RelE is the toxin of a toxin–antitoxin pair known as an addiction module. The site studied here was a patch of strands and surrounding loops, and the binder was an antibody Fv. All structures and effects on binding came from computer models, and none was measured.

Target sequence: MTYKAQYKASVKKDLRRIDKKEAKKILDIIKSELADNPGKGKMLTGEYSELYLYRVGNYRIVYALLKESILILRIGHRKSIYI

Starting antibody: VH: EVQLVQSGAEVKKPGASVKVSCKASGYTSRSLIAHWVRQAPGQGLEWIGYINRNLNLITYARKFQGRVTMTADTSTSTVYMELSSLRSEDTAVYYCARPSVRVPNALHYWGQGTLVTVSS VL: DVQVTQSPSSLSASVGDRVTITCRSSQSSQSSRYRRRFSWYLHKPGKAPQLLIYEVSKRASGVPDRFSGSGSGTDFTLTISSLQPEDFATYYCQQRELFITTFGQGTKVEIK

Here is the predicted structure of the unmutated complex.
Amino acid sequence: MTYKAQYKASVKKDLRRIDKKEAKKILDIIKSELADNPGKGKMLTGEYSELYLYRVGNYRIVYALLKESILILRIGHRKSIYI
Amino acid sequence: EVQLVQSGAEVKKPGASVKVSCKASGYTSRSLIAHWVRQAPGQGLEWIGYINRNLNLITYARKFQGRVTMTADTSTSTVYMELSSLRSEDTAVYYCARPSVRVPNALHYWGQGTLVTVSS
Amino acid sequence: DVQVTQSPSSLSASVGDRVTITCRSSQSSQSSRYRRRFSWYLHKPGKAPQLLIYEVSKRASGVPDRFSGSGSGTDFTLTISSLQPEDFATYYCQQRELFITTFGQGTKVEIK
């Protein structure tokens, strides 16, 4: 029922570039909202198909939905993620 | 139509590095995405890695981790693959390839290939 | 890491023969929401690989209907219903999981 959040290794570097308060807010949303309902994000199309995008203020969370987990691929400011 | 045009053949000595370019051209694609695949003489196709400049996603095959670097230049619509510490077994034809909007889950377009020869 | 085993490694056939090539993946897709990312390519010496089949069974544009793909779970098949002279080539299956791509070792189809 609830998906497990997994993180690509590069996401640690992504989070270090984000204000600590905002990073905590984003992590809380991943663990509470996205893990419970991964469909909340926008499913991307075309060459990005099967990836999801979720917005938290000016930040973007890019993730993939796996069988029993969500895999977080990028977390970044909308200016650094071009979709 | 989309074309992938790669840089020309290279001859390198063991221990050197090589940087192969792959320039995308054509009307339809704004995304800068590439996979790199090679074929050594007498061998099959071998995946090297993936770059998506638009999402800043890069993934390398385990075998190449530490020796390969992929970069991209949006102003020229060009991706690059650099392989360092070359050995004779790195002699191969190197291809760039990518999905398309219509074929998002397979390698729809391929570059013409770049022969890299590593010899003493 | 996913392993993909392709068989046979080579075969000899005549024009008009039905040819079947199989691939077995060491694991199936991890997500029920993803379409199967299994594809087949044709490769001739001196040319770039050419996509034949994507998403298990869909023919790429311009690929003749004598080429068909099937499979599920871990087992996948490429069939050429009536081999033509231009079909003598090496064929590769490919499984993609997210961005990680694994090719089978190839099947060389030779004239008998």

Numbering is sequential along each chain, and residues without a chain label belong to RelE. At the start, the heavy chain reached from target E47 and Y48 across to K8, R74 and Y82, while the light chain lay around target E50 and A64 to L66. Each design was made from the best so far, called the parent.

## Design 1

Heavy-chain N to G at position 54 and N to R at position 56, both in CDR-H2, left computed binding about level. Glycine gave up asparagine's contacts with target Y48 but kept the backbone hydrogen bond to Y82, which needs no side chain. Arginine preserved the bonds to R74 and S80 and also rested against S80. Neither edit was kept.

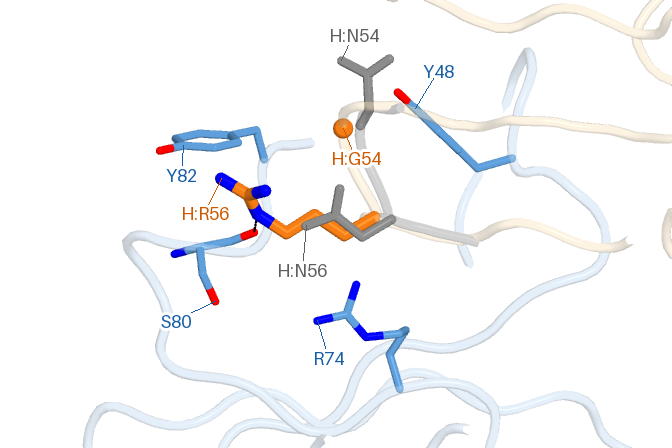
Heavy-chain N to G at 54 and N to R at 56 near target Y48, R74, S80 and Y82, with old side chains gray, new ones orange and target residues blue. Here and below, any dashes link polar atoms that lie close in one sampled model; the text counts only contacts that most of the models share.

## Design 2

This design combined heavy-chain N to R at position 56 and P to G at position 104 with light-chain R to Y at position 37. It outperformed the parent in silico, and all three edits were carried forward.

The new arginine kept a backbone bond to target R74, and tyrosine replaced a salt bridge to E50 with packing. Heavy-chain R98 also lost its salt bridge to E47. Glycine made no lasting contact, but nearby heavy-chain V101 and N105 reached target G46. Removing proline may have let CDR-H3 settle, though no edit can take sole credit.

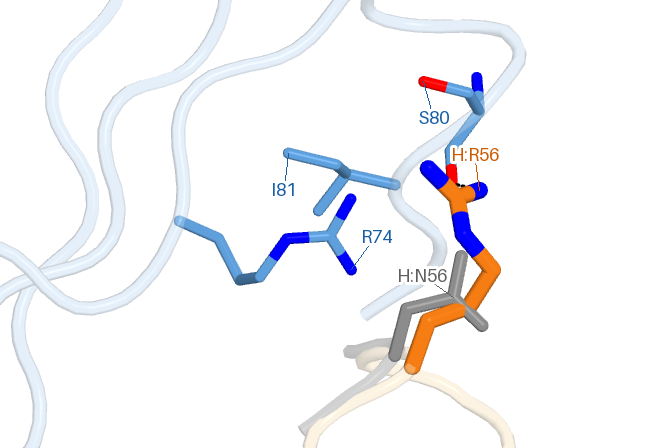
Heavy-chain N to R at 56, beside target R74, S80 and I81.

## Design 3

With heavy-chain L to V at position 55, plus light-chain L to K at position 98 and F to M at position 99, the modelled interaction got weaker. Valine still touched target Y48 and I83 but lacked leucine's backbone bond to R74. The edited CDR-L3 residues left hydrophobic A64 and L73 for the area around L66. The antibody shifted and lost its hold on K8, a plausible cost.

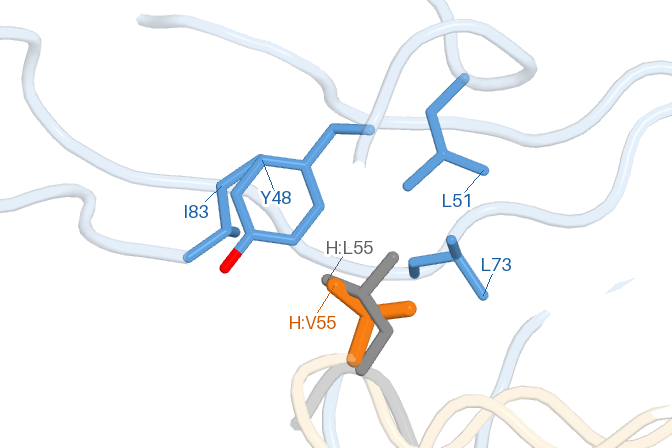
Heavy-chain L to V at 55 among target Y48, L51, L73 and I83, with the parent overlaid on the new pose.

## Design 4

Heavy-chain I to T at position 33 and R to Y at position 56 roughly matched the parent in silico. Threonine hydrogen-bonded to target E47 where isoleucine had leaned on it, while tyrosine lost the backbone bond to R74. Gain and loss may have cancelled, and the parent stayed.

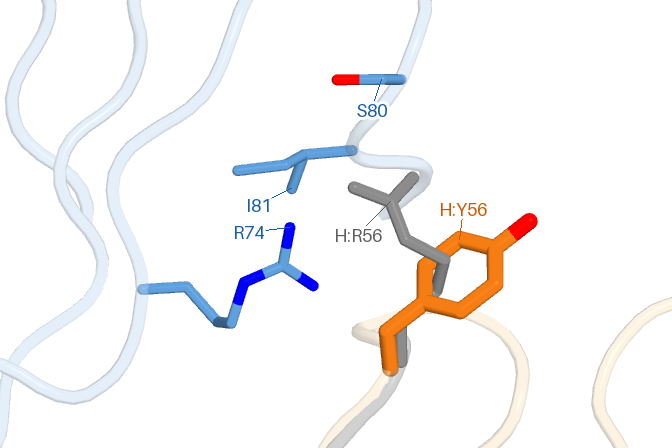
Heavy-chain R to Y at 56, near target R74, S80 and I81.

## Design 5

After heavy-chain R to D at position 56 and light-chain Y to I at position 34, computed binding went down. Aspartate kept the backbone bond to target R74 and added a salt bridge, and isoleucine met L66 where tyrosine had no stable partner. These favorable-looking contacts do not explain the decline.

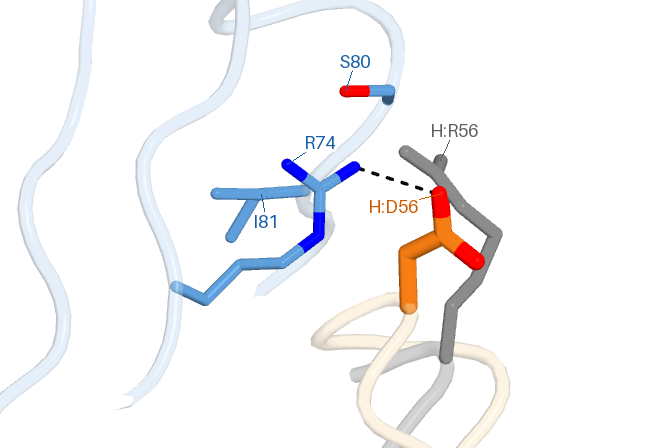
Heavy-chain R to D at 56, near target R74, S80 and I81.

## Design 6

Heavy-chain N to D at position 105 and light-chain Q to M at position 30 made the antibody far less likely to bind, by the model. Aspartate kept the hydrogen bond to target S49 but lost the one to the G46 backbone. It lacks asparagine's hydrogen-bond donor and brings negative charge near E47, which probably hurt. Methionine, which lost glutamine's faint contact with L66 and K67, may also have contributed.

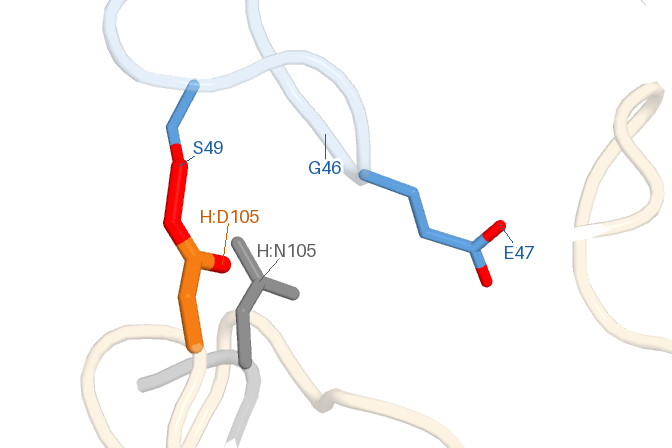
Heavy-chain N to D at 105, with target G46, E47 and S49.

## Design 7

Heavy-chain V to T at position 101 and light-chain S to Q at position 29 hardly moved computed binding. Threonine, shaped much like valine, lay against the same target G46 and E47. Serine had only grazed K67, and glutamine found no partner. Neither was retained.

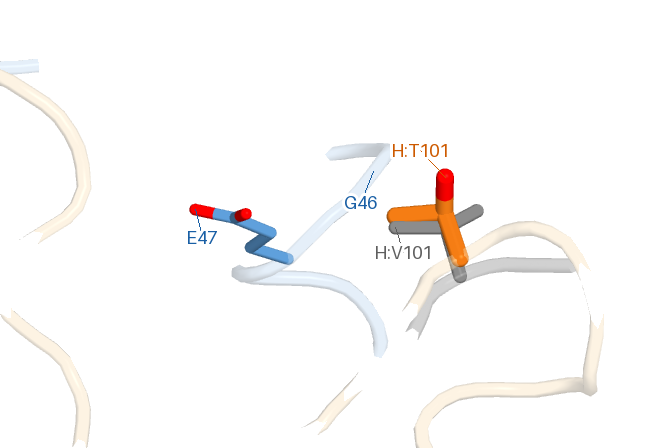
Heavy-chain V to T at 101, with target G46 and E47.

## Design 8

The edits were heavy-chain L to Y at position 55 and V to R at position 101, and light-chain F to G at position 99. The modelled interaction got much weaker. In a different pose, tyrosine lost the backbone bond to target R74, arginine moved off E47 toward T45, and glycine gave up phenylalanine's contact with L73. Adding bulk on one side while removing it on the other probably spoiled the fit.

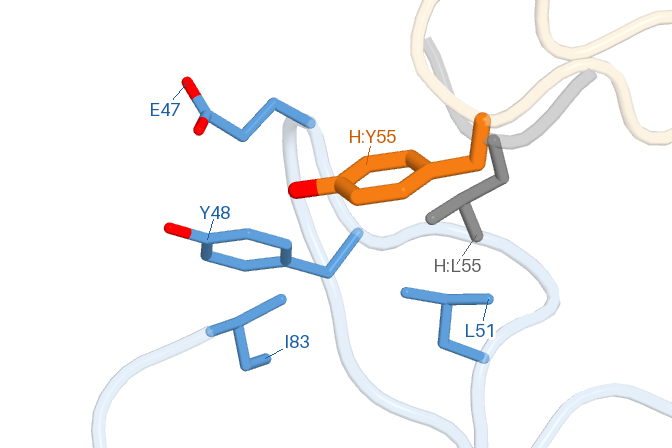
Heavy-chain L to Y at 55 near target E47, Y48, L51 and I83, with the parent overlaid on the new pose.

## Design 9

On its own, heavy-chain A to S at position 106 made no real difference in silico and was dropped. Neither side chain engaged RelE from this CDR-H3 position, so the added hydroxyl presumably had little to offer.

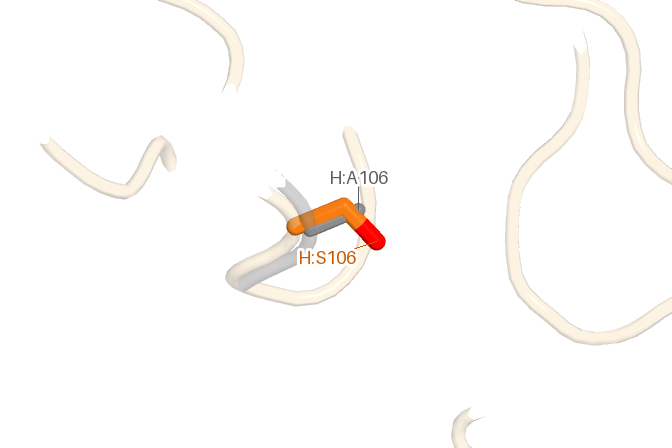
Heavy-chain A to S at 106, with no target residue close enough to draw.

## Design 10

With heavy-chain N to A at position 52, computed binding went up, giving a new parent. Both side chains only brushed target Y48, but heavy-chain S31 and I33 now engaged that tyrosine. At target K8, a hydrogen bond from heavy-chain T59 replaced packing by heavy-chain L57. The benefit seemed indirect, with the smaller residue perhaps letting its neighbors seat better.

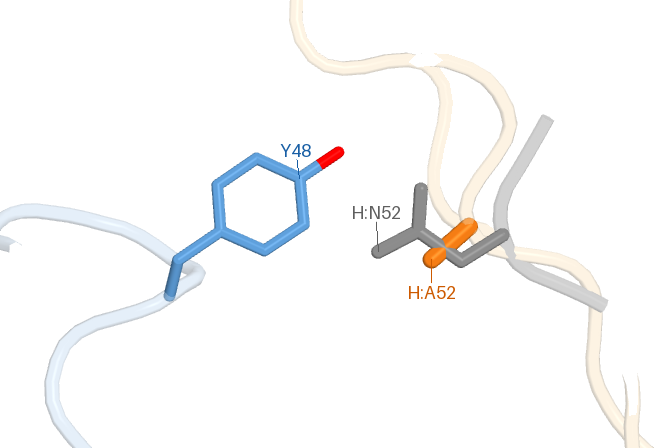
Heavy-chain N to A at 52, beside target Y48.

## Design 11

Heavy-chain P to N at position 99 came with light-chain Q to K at position 30 and L to N at position 98. The design underperformed badly in silico. The heavy-chain asparagine gained a bond to the target E47 backbone, but the light chain lost its backbone bond to K67 and its leucine contact with A64. A polar amide may suit that hydrophobic spot poorly, though the edits were not separated.

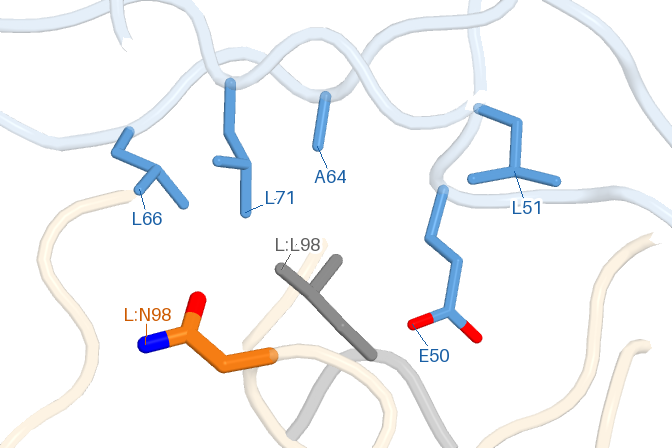
Light-chain L to N at 98, among target E50, L51, A64, L66 and L71.

## Design 12

A single edit, light-chain Q to Y at position 30, weakened the modelled interaction. Glutamine's backbone had been hydrogen-bonded to that of target K67, whereas tyrosine leaned on L66. Heavy-chain R56 also lost its bond to S80 and sat near the like-charged R17 and R74. The ring's packing apparently did not cover these costs.

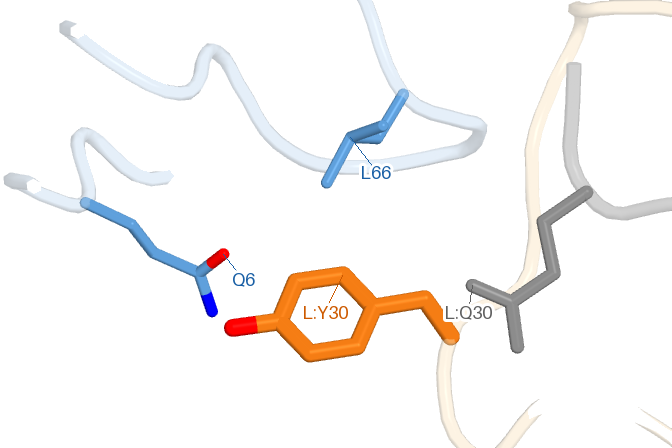
Light-chain Q to Y at 30 near target Q6 and L66, with the parent overlaid on the new pose.

## Design 13

Heavy-chain N to G at position 54 and light-chain T to I at position 101 left the antibody about as likely to bind, by the model. Glycine again held the backbone bond to target Y82, suggesting that the side chain mattered little. The light-chain position had no persistent contact before or after. The parent stood.

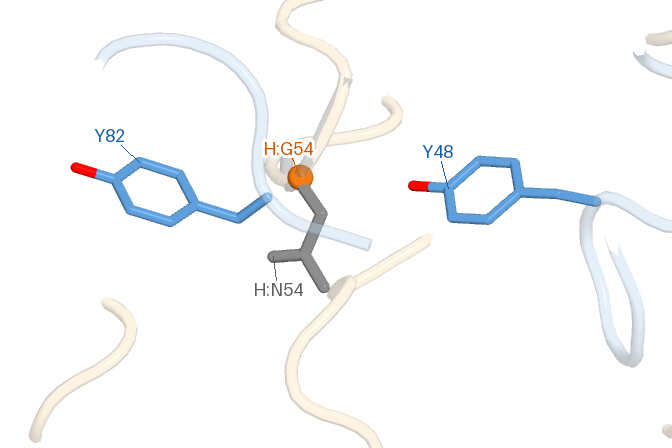
Heavy-chain N to G at 54, with target Y48 and Y82.

## Design 14

Heavy-chain P to R at position 99 and light-chain L to R at position 98 sent computed binding sharply down. The heavy-chain arginine, like proline, only skimmed target E47, and the light-chain arginine traded A64 for L66. Heavy-chain S31 came away from E47 and Y48. Losing proline's rigidity, leucine's hydrophobic fit or both could account for the drop.

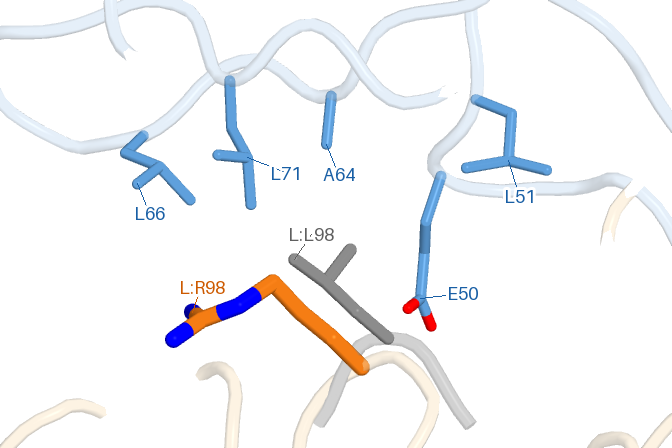
Light-chain L to R at 98, among target E50, L51, A64, L66 and L71.

## Design 15

Heavy-chain I to V at position 33 left the modelled interaction essentially unchanged and was not kept. Although a carbon smaller, valine covered target E47 and Y48 as isoleucine had, so either branched side chain seemed sufficient.

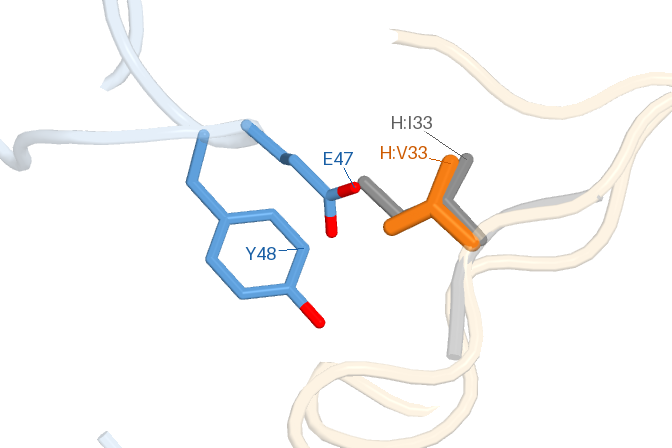
Heavy-chain I to V at 33, with target E47 and Y48.

## Design 16

Heavy-chain R to A at position 53 and light-chain Y to G at position 34 made the antibody more likely to bind, by the model, and both were carried forward. Arginine had merely grazed target Y48, and neither tyrosine nor the replacements held a contact. Elsewhere, heavy-chain L55 reached L44, heavy-chain L57 regained K8 and light-chain S31 bonded to E50, while some polar contacts lapsed. Trimming bulk may have helped the loops settle, but each edit's share is unknown.

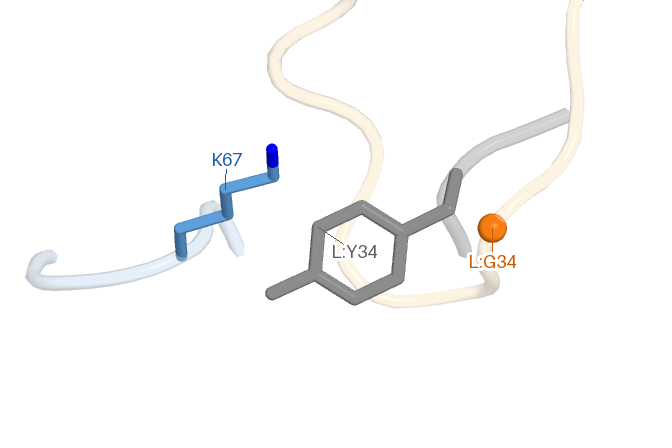
Light-chain Y to G at 34, with target K67.

## Design 17

With heavy-chain P to E at position 99 and N to I at position 105, the design greatly underperformed in silico. Glutamate gave up proline's close contact with target E47 and put a like charge nearby. Isoleucine touched S49 but lost the hydrogen bond to the G46 backbone, as aspartate had in design 6. Either edit could have been costly.

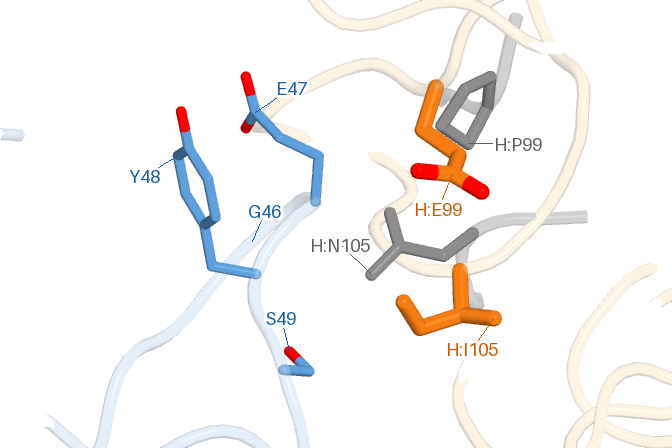
Heavy-chain N to I at 105 and P to E at 99, near target G46, E47, Y48 and S49.

## Design 18

Light-chain Q to Y at position 30, tried on the current parent, left computed binding about the same and was not adopted. Tyrosine lay against target L66 and K67, and light-chain S32 gained hydrogen bonds, while heavy-chain L55 lost some packing. Unlike in design 12, glutamine had no backbone bond to K67 to lose, which may explain the milder result.

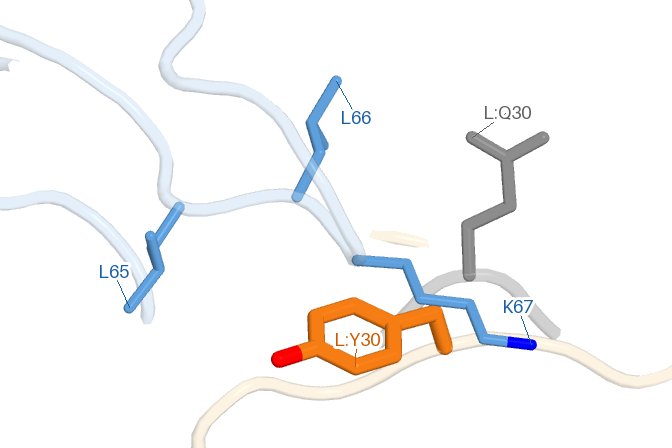
Light-chain Q to Y at 30, near target L65, L66 and K67.

## What the predictions favor

Design 16 was the best overall and far outperformed the starting antibody in silico. It carried heavy-chain A52, A53, R56 and G104, with light-chain G34 and Y37.

Final sequence: VH: EVQLVQSGAEVKKPGASVKVSCKASGYTSRSLIAHWVRQAPGQGLEWIGYIAANLRLITYARKFQGRVTMTADTSTSTVYMELSSLRSEDTAVYYCARPSVRVGNALHYWGQGTLVTVSS VL: DVQVTQSPSSLSASVGDRVTITCRSSQSSQSSRGRRYFSWYLHKPGKAPQLLIYEVSKRASGVPDRFSGSGSGTDFTLTISSLQPEDFATYYCQQRELFITTFGQGTKVEIK

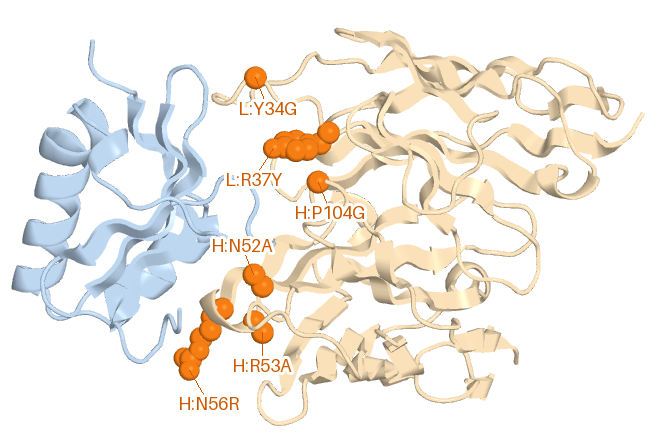
The final complex, with RelE pale blue, the antibody pale orange and side chains changed from the start as orange spheres.

The predictions favor a CDR-H2 that sets heavy-chain L55 and L57 against target Y48, L73 and I83 while its backbone bonds to K8, R74 and Y82. Around target G46 to Y48, they favor compact branched residues at heavy-chain 33 and 101, along with heavy-chain P99 and the hydrogen-bonding heavy-chain S31 and N105. Hydrophobic light-chain L98 and F99 suit target A64 and L73, and hydroxyl-bearing light-chain S31 and Y37 suit E50. Many of these preferences are inferred from contacts or combined edits.

Small residues are favored at some positions with little direct contact, most clearly heavy-chain 52 and, as a pair, heavy-chain 53 and light-chain 34. The predictions argue against acidic residues near target E47, polar or charged replacements for light-chain L98, and resizing heavy-chain L55 together with light-chain F99. An added salt bridge is no guarantee of better computed binding.